Substitutions in a minibinder against an AsnC family protein

The target was an AsnC family protein from Epibacterium ulvae.

Target sequence: MGCLPITVFVRVTLQGQTADVAGLFENEVRNIPEVLECYVMTGAADYLLRVVASDLKDYERFVRQRIHKIGCINSIDTSFVYGVVKQAHVFPKLGA

Starting binder sequence: SMTLKEAIQKVFDLKRAGKFSEEEGEKIVDKFLRDNPEVLHEPGGAISMRHPAKPSEDTQAMLFAIFFVAMVISKRIAEAQ

In silico complex, binder last:
């Protein structure tokens, strides 16, 4: 079996956190098919995105043409995953 | 022994010099994996880079190098299973 698509986690910090700025970012992200998940975060980053990429050219294009055009982004921290220790598809039942 | 940072730098240097090929890039990563075989046996990890939304040409080449190295490692892990 050949190489599977690579998972990329993208942590985004916006310039500000006004409702207008957040709304603009979130609406743009909704229109990016490579972004499978986008979460509002506590901590150092404002958003966490899960992106899949199977082609360097397509990844570079989506960053340049989609992410870069969102003018309210202050910084990005991109993590390219090369191995997965565990993935679960069903939440375990936590203590009652 | 080649480190992960050195492998990424070597791919970046080839890309910036206009000398990158998949064959040469894979040789670099395979040397890294020979020097660090635990990566194939204890899979799990990520390579990270902080960058602005509008990356410079150098930053784009570094992102390319990181993506390529991660892709080859991922491929070799899959082949080892």
């Amino acid at each position: 079996m050949g190489c599977l698509p690579i998972t990329v986690f993208v942590r985004v910090t916006l310039q500000g956190q006004t409702a207008d700025v957040a709304g603009l970012f979130e609406n743009e992200v909704r229109n990016i098919p490579e972004v499978l998940e986008c979460y509002v975060m506590t901590g150092a980053a404002d958003y966490l995105l899960r992106v899949v990429a199977s082609d360097l050219k397509d990844y570079e294009r989506f960053v340049r043409q989609r992410i870069h055009k969102i003018g309210c982004i202050n910084s990005i921290d991109t993590s390219f995953v090369y191995g997965v220790v565990k993935q679960a598809h069903v939440f375990p039942k936590l203590g009652a | 022994s080649m480190t992960l940072k050195e492998a990424i730098q070597k791919v970046f240097d080839l890309k910036r010099a206009g000398k990158f090929s998949e064959e040469e890039g894979e040789k670099i990563v395979d040397k890294f994996l020979r020097d660090n075989p635990e990566v194939l046996h204890e899979p799990g990890g990520a390579i990270s880079m902080r960058h602005p939304a509008k990356p410079s040409e150098d930053t784009q080449a570094m992102l390319f190098a990181i993506f390529f190295v991660a892709m080859v490692i991922s491929k070799r892990i899959a082949e080892a299973q």

All structures and effects reported here were computed rather than measured, and real binding may differ.

1. The binder mutant L63G+F64M+F67R was expected to reduce affinity sharply relative to the starting design, which remained the running best. In that design, the helical residue L63 rested on target F80, F64 on target L56, and F67 on target I6, A53, D55, L56, Y59 and F80. The mutant could not be placed reliably, perhaps because it removed nonpolar bulk and brought a charge to this largely hydrophobic patch.

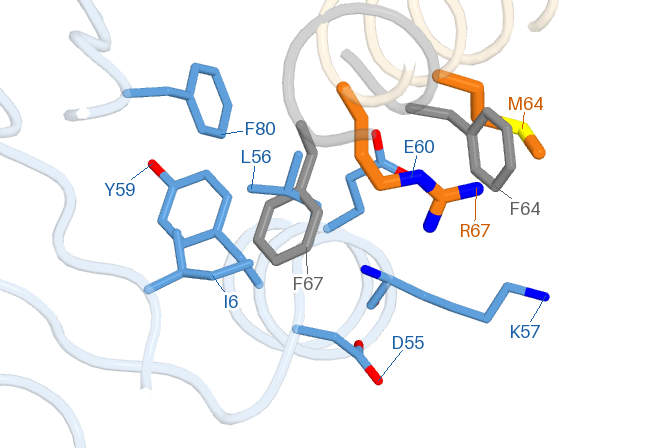
F67R and F64M near target I6, L56, Y59 and F80, with old side chains in gray, new ones in orange and target residues in blue. Throughout, dashed lines are the polar contacts of just the one model drawn; the text follows the consensus of the predictions, so the two can differ.

2. A53G was expected to enhance affinity and became the running best. Alanine in this binder loop had leaned on target I73, whereas glycine formed a backbone hydrogen bond with target N74. Its flexibility probably let the pairing of binder and target strands extend into the loop. Binder K15 also gained a salt bridge to target E60, and binder Q60 a hydrogen bond to target R64, although binder H51 lost its hydrogen bond to target T78.

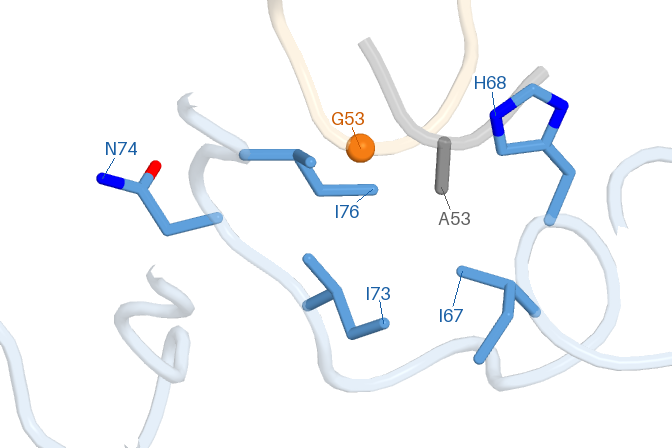
A53G beside target H68, I73 and N74.

3. With I47L+G53A, affinity was expected to fall, and the running best stood. In the binder strand, leucine preserved the isoleucine's backbone bond to target F80 and its contact with target Y82. Alanine at 53 again traded the bond to target N74 for contact with target I73. Undoing the previous gain was the likelier cause, though leucine was not tested alone.

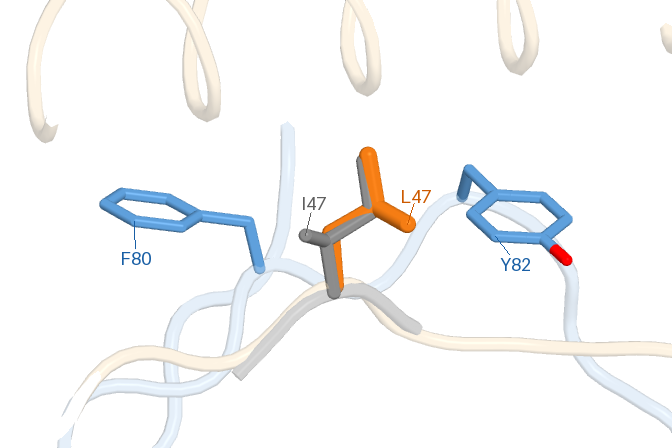
I47L beside target F80 and Y82.

4. R50L+Q60F+L63F was expected to reduce affinity greatly and was discarded. Leucine at strand position 50 still touched target D77 but offered that acid no positive charge. In the helix, F60 lay against target V63, R64 and H68 without glutamine's hydrogen bond to R64, while F63 reached beyond target F80 to target V63 and T78. The broader packing may not have repaid the lost polar complementarity.

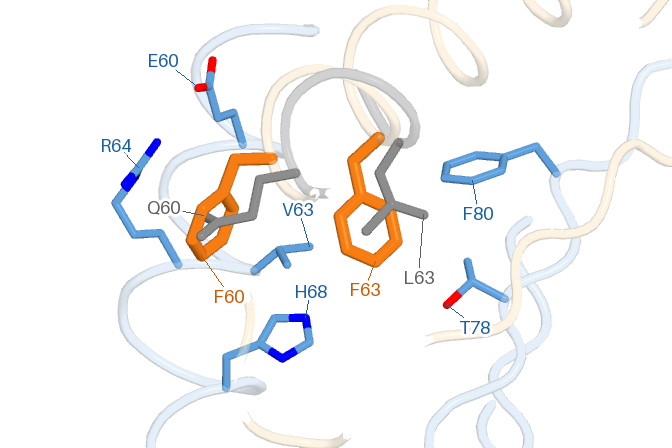
L63F and Q60F near target V63, R64, H68 and F80.

5. Lower affinity was expected for G45K+G53A+F67A, so the running best was retained. At the start of the binder strand, G45 had formed backbone bonds with target Y82 and G83; lysine lay against Y82 and kept only the bond to it. Alanine at 53 again forfeited the bond to target N74, and A67 touched only target Y59 and F80. The strand pairing thus frayed at both ends, but no single substitution could be blamed.

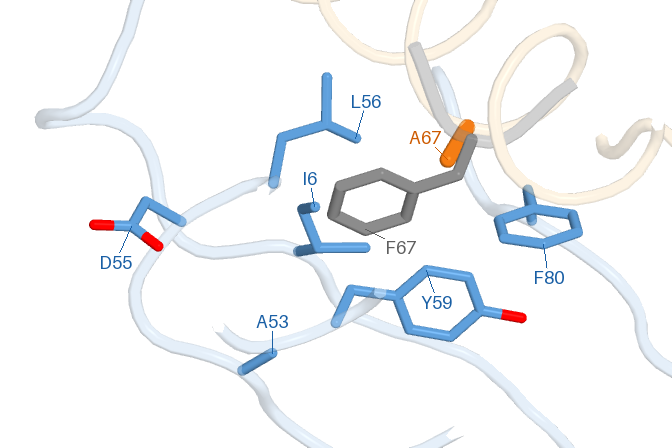
F67A facing target I6, L56, Y59 and F80.

6. M49F+R50K+S74A was expected to enhance affinity, and all three substitutions entered the running best. Each kept its predecessor's contact: F49 the backbone bond to target T78, K50 the contact with target D77, and the helical A74 the packing on target Y82. Binder E22 newly touched target M1. These contacts explained little, although phenylalanine generally suits strands and alanine favors helices more than serine does.

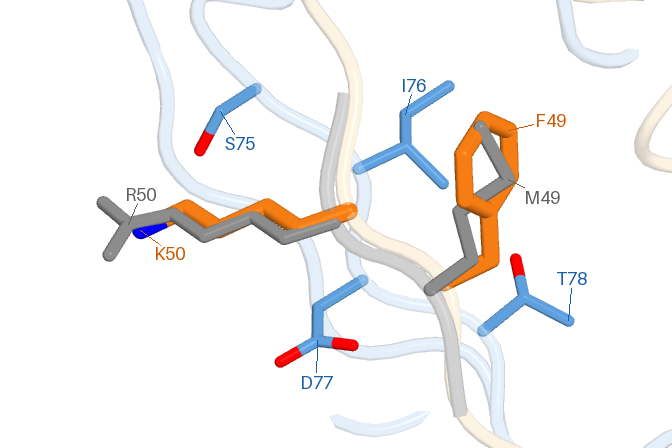
M49F and R50K beside target D77 and T78.

7. A large drop in affinity was expected from E26V+K50F+H51Q, which was set aside. Binder E26, in a neighboring helix, had touched target M1, but valine found no stable partner. F50 lay over target S75 and D77, again leaving the acid without a countercharge. Q51 kept the backbone bond to target I76 but lacked histidine's packing on target H68 and I76. The salt bridge from binder K15 to target E60 also disappeared.

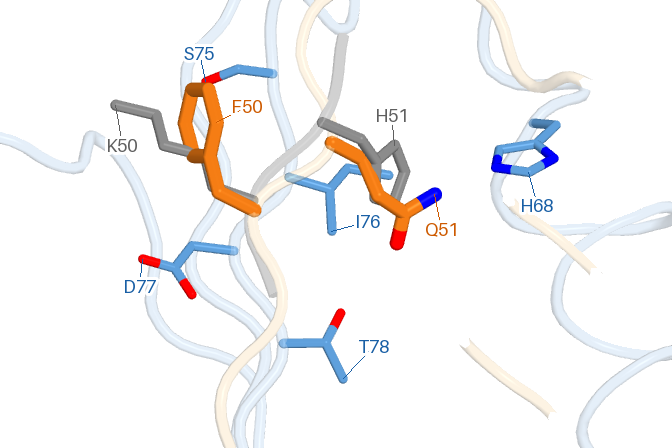
H51Q and K50F near target H68, S75, I76 and D77.

8. F67Y+A74P was expected to reduce affinity substantially, leaving the running best in place. Tyrosine kept the phenylalanine's contacts and added a hydrogen bond to the backbone of target D55. Proline, like alanine, touched target Y82, but it lacks the amide hydrogen needed within a helix and may have distorted this one. Elsewhere, binder F20 lost contact with target L56 and binder A46 with target V81.

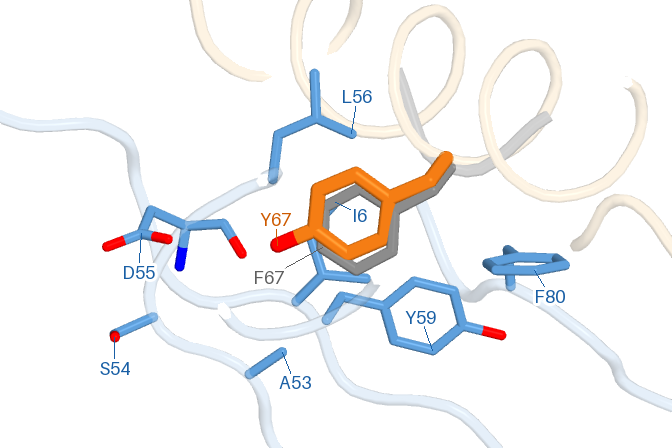
F67Y among target I6, D55, L56, Y59 and F80.

9. For K15Y+F49N, the expected effect was reduced affinity, and neither substitution was kept. Tyrosine in the binder's first helix replaced the salt bridge to target E60 with a neutral hydrogen bond, plausibly a weaker attraction. N49 retained the backbone bond to target T78, though asparagine is a poorer strand former. Binder F20 and F64 came away from target L56 and E60, respectively.

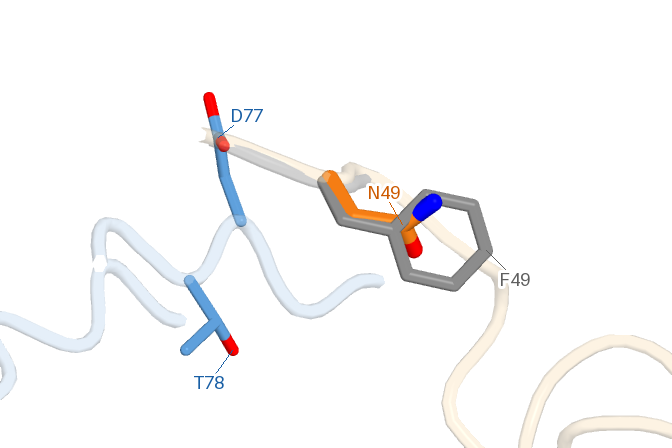
F49N beside target D77 and T78.

10. A46I+F49R was expected to reduce affinity markedly and was not carried forward. In the binder strand, A46 had fitted against target V81, whereas the branched isoleucine touched target S79 instead, suggesting limited room. R49 maintained the backbone bond to target T78 but put a charge at a previously nonpolar position. Binder I77 also lost its hold on target Y82.

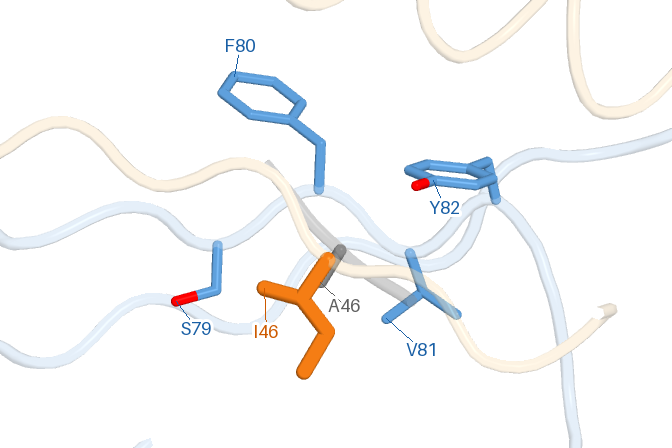
A46I near target S79 and V81.

11. Affinity was expected to decline steeply with A46G+A70D, so the running best was unchanged. Glycine gave up alanine's contact with target V81 and only grazed target F80 and Y82, while the adjacent binder G45 lost its backbone bond to target Y82. In the helix, A70 had rested on target F80. Aspartate touched both target rings and bonded to the backbone of Y82, but burying its charge was probably costly.

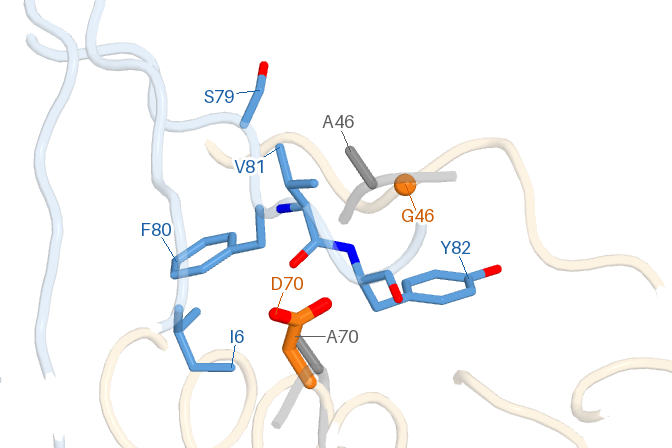
A70D and A46G near target F80, V81 and Y82.

12. Q60R+I77R was expected to enhance affinity and became the running best. Near the end of the binder helix, R77 preserved the isoleucine's packing on target Y82 and added a hydrogen bond to its backbone, while binder V39 joined in against the same tyrosine. R60 still touched target R64 but exchanged a hydrogen bond for the proximity of like charges. The contacts therefore pointed to I77R as the source of the gain, though it was not isolated.

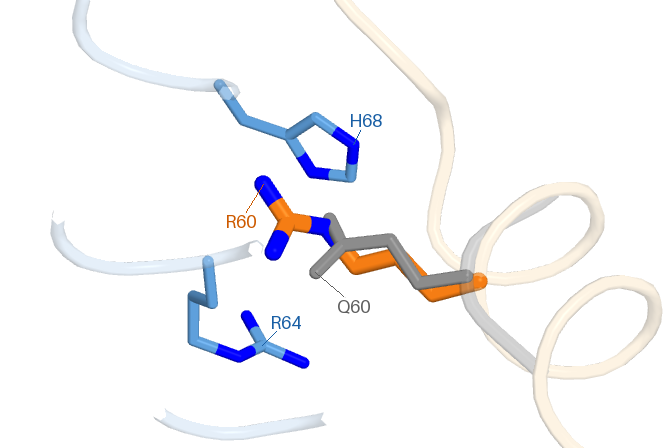
Q60R beside target R64 and H68.

13. I47V+F67V+K75Y was expected to reduce affinity considerably and was dropped. V47 kept the isoleucine's contacts with target F80 and Y82, but binder G45 lost its backbone bonds to target Y82 and G83. V67 still touched target I6, L56 and Y59 but no longer reached target A53 or F80, and valine is also a weak helix former. Y75 settled on target L4, which lysine had only brushed, evidently without offsetting the losses.

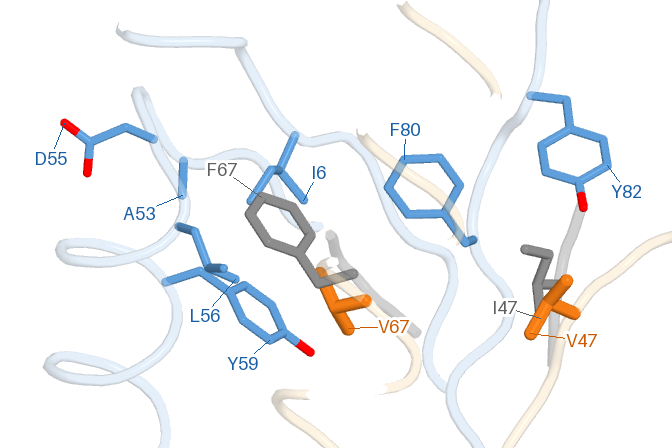
F67V and I47V near target I6, L56, Y59, F80 and Y82.

14. Much lower affinity was expected of A46Y+I47K+P55E, and the running best was kept. Binder A46 had touched target V81, I47 had paired with target F80 and packed on target Y82, and the loop residue P55 had rested on target H68. No dependable arrangement emerged for the mutant. A bulky ring and a charge side by side may have prevented the strands from pairing.

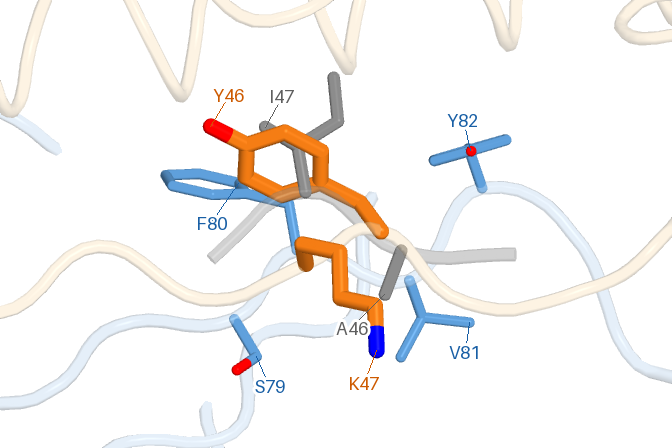
A46Y and I47K near target F80, V81 and Y82.

15. P43G+G45K was expected to reduce affinity and did not replace the running best. Proline in the loop before the binder strand had only skimmed target G83, V84 and V85, and glycine skimmed V85 alone. This time K45 retained the backbone bonds to both target Y82 and G83, besides touching the tyrosine. The contacts did not account for the loss; altered loop geometry was one possibility.

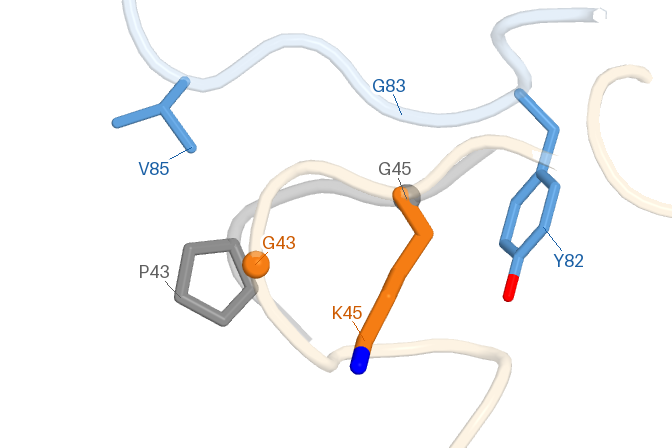
G45K and P43G near target Y82, G83 and V85.

16. With P52Q+G53E, a pronounced loss of affinity was expected, and the mutant was discarded. Binder position 52 made only marginal contact near target N74 as either proline or glutamine. Glutamate at 53 behaved as alanine had, leaning on target I73 and losing the backbone bond to target N74. This supported the inference that the bond depended on glycine.

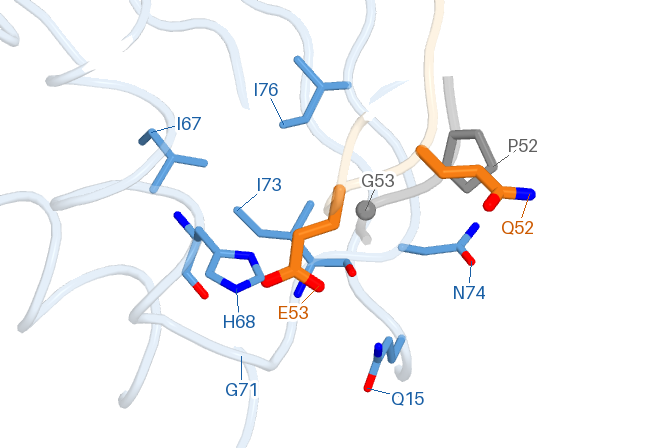
G53E and P52Q near target H68, I73 and N74.

17. E22N+F67A was expected to enhance affinity and became the running best. Asparagine at helical position 22 loosened the glutamate's contact with target M1. A67 touched only target F80, giving up target I6, A53, L56 and Y59, but binder M71, one helical turn away, gained contacts with target S54, D55 and L56. Removing the ring may have let methionine settle there. Mutant 5 had also contained F67A, but alongside the loss of binder G53, and neither mutant isolated its effect.

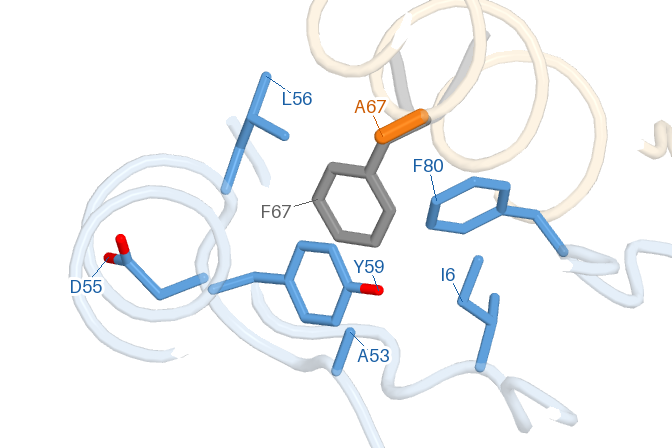
F67A near target I6, D55, L56 and F80.

The best design overall was mutant 17, which carried E22N+M49F+R50K+A53G+Q60R+F67A+S74A+I77R. Its interface was modelled with confidence, and its affinity was expected to be far higher than that of the starting design.

Final binder sequence: SMTLKEAIQKVFDLKRAGKFSNEEGEKIVDKFLRDNPEVLHEPGGAISFKHPGKPSEDTRAMLFAIAFVAMVIAKRRAEAQ

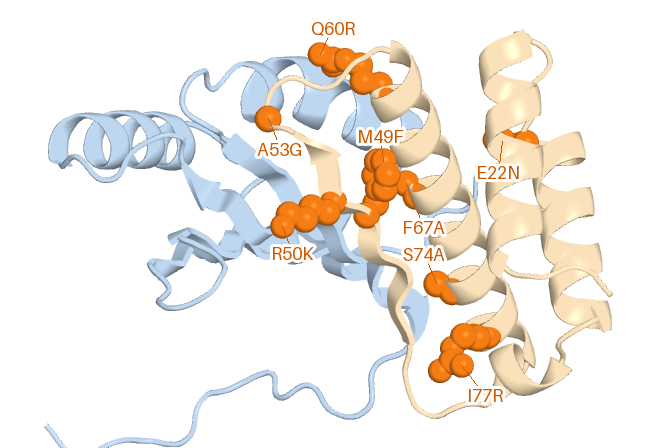
The final complex, with the target in pale blue, the binder in pale orange and side chains that differ from the start as orange spheres.

Overall, the predictions favored a binder strand paired along target N74 to G83, with backbone bonds from binder positions 45, 47, 49, 51 and 53. Glycine at 53 had the clearest support, since the other preferences came from combined substitutions. These were glycine at 45, alanine at 46 against target V81, isoleucine at 47 against target Y82, a nonpolar residue at 49, a basic one at 50 beside target D77, and histidine at 51 against target I76.

The predictions also favored a largely nonpolar helix face. Binder L63, I66, A67 and A70 covered target F80; binder F64, F68 and M71 covered target L56; and binder I73 and A74 met target Y82. Charged residues fitted at the margins, notably binder K15 opposite target E60 and binder R77 reaching the backbone of target Y82. Features to avoid, on this computed evidence, were a side chain at binder position 53, bulk at 46, charges at 47, 67 or 70, and proline within the helix. Added packing or a new hydrogen bond did not by itself ensure higher predicted affinity.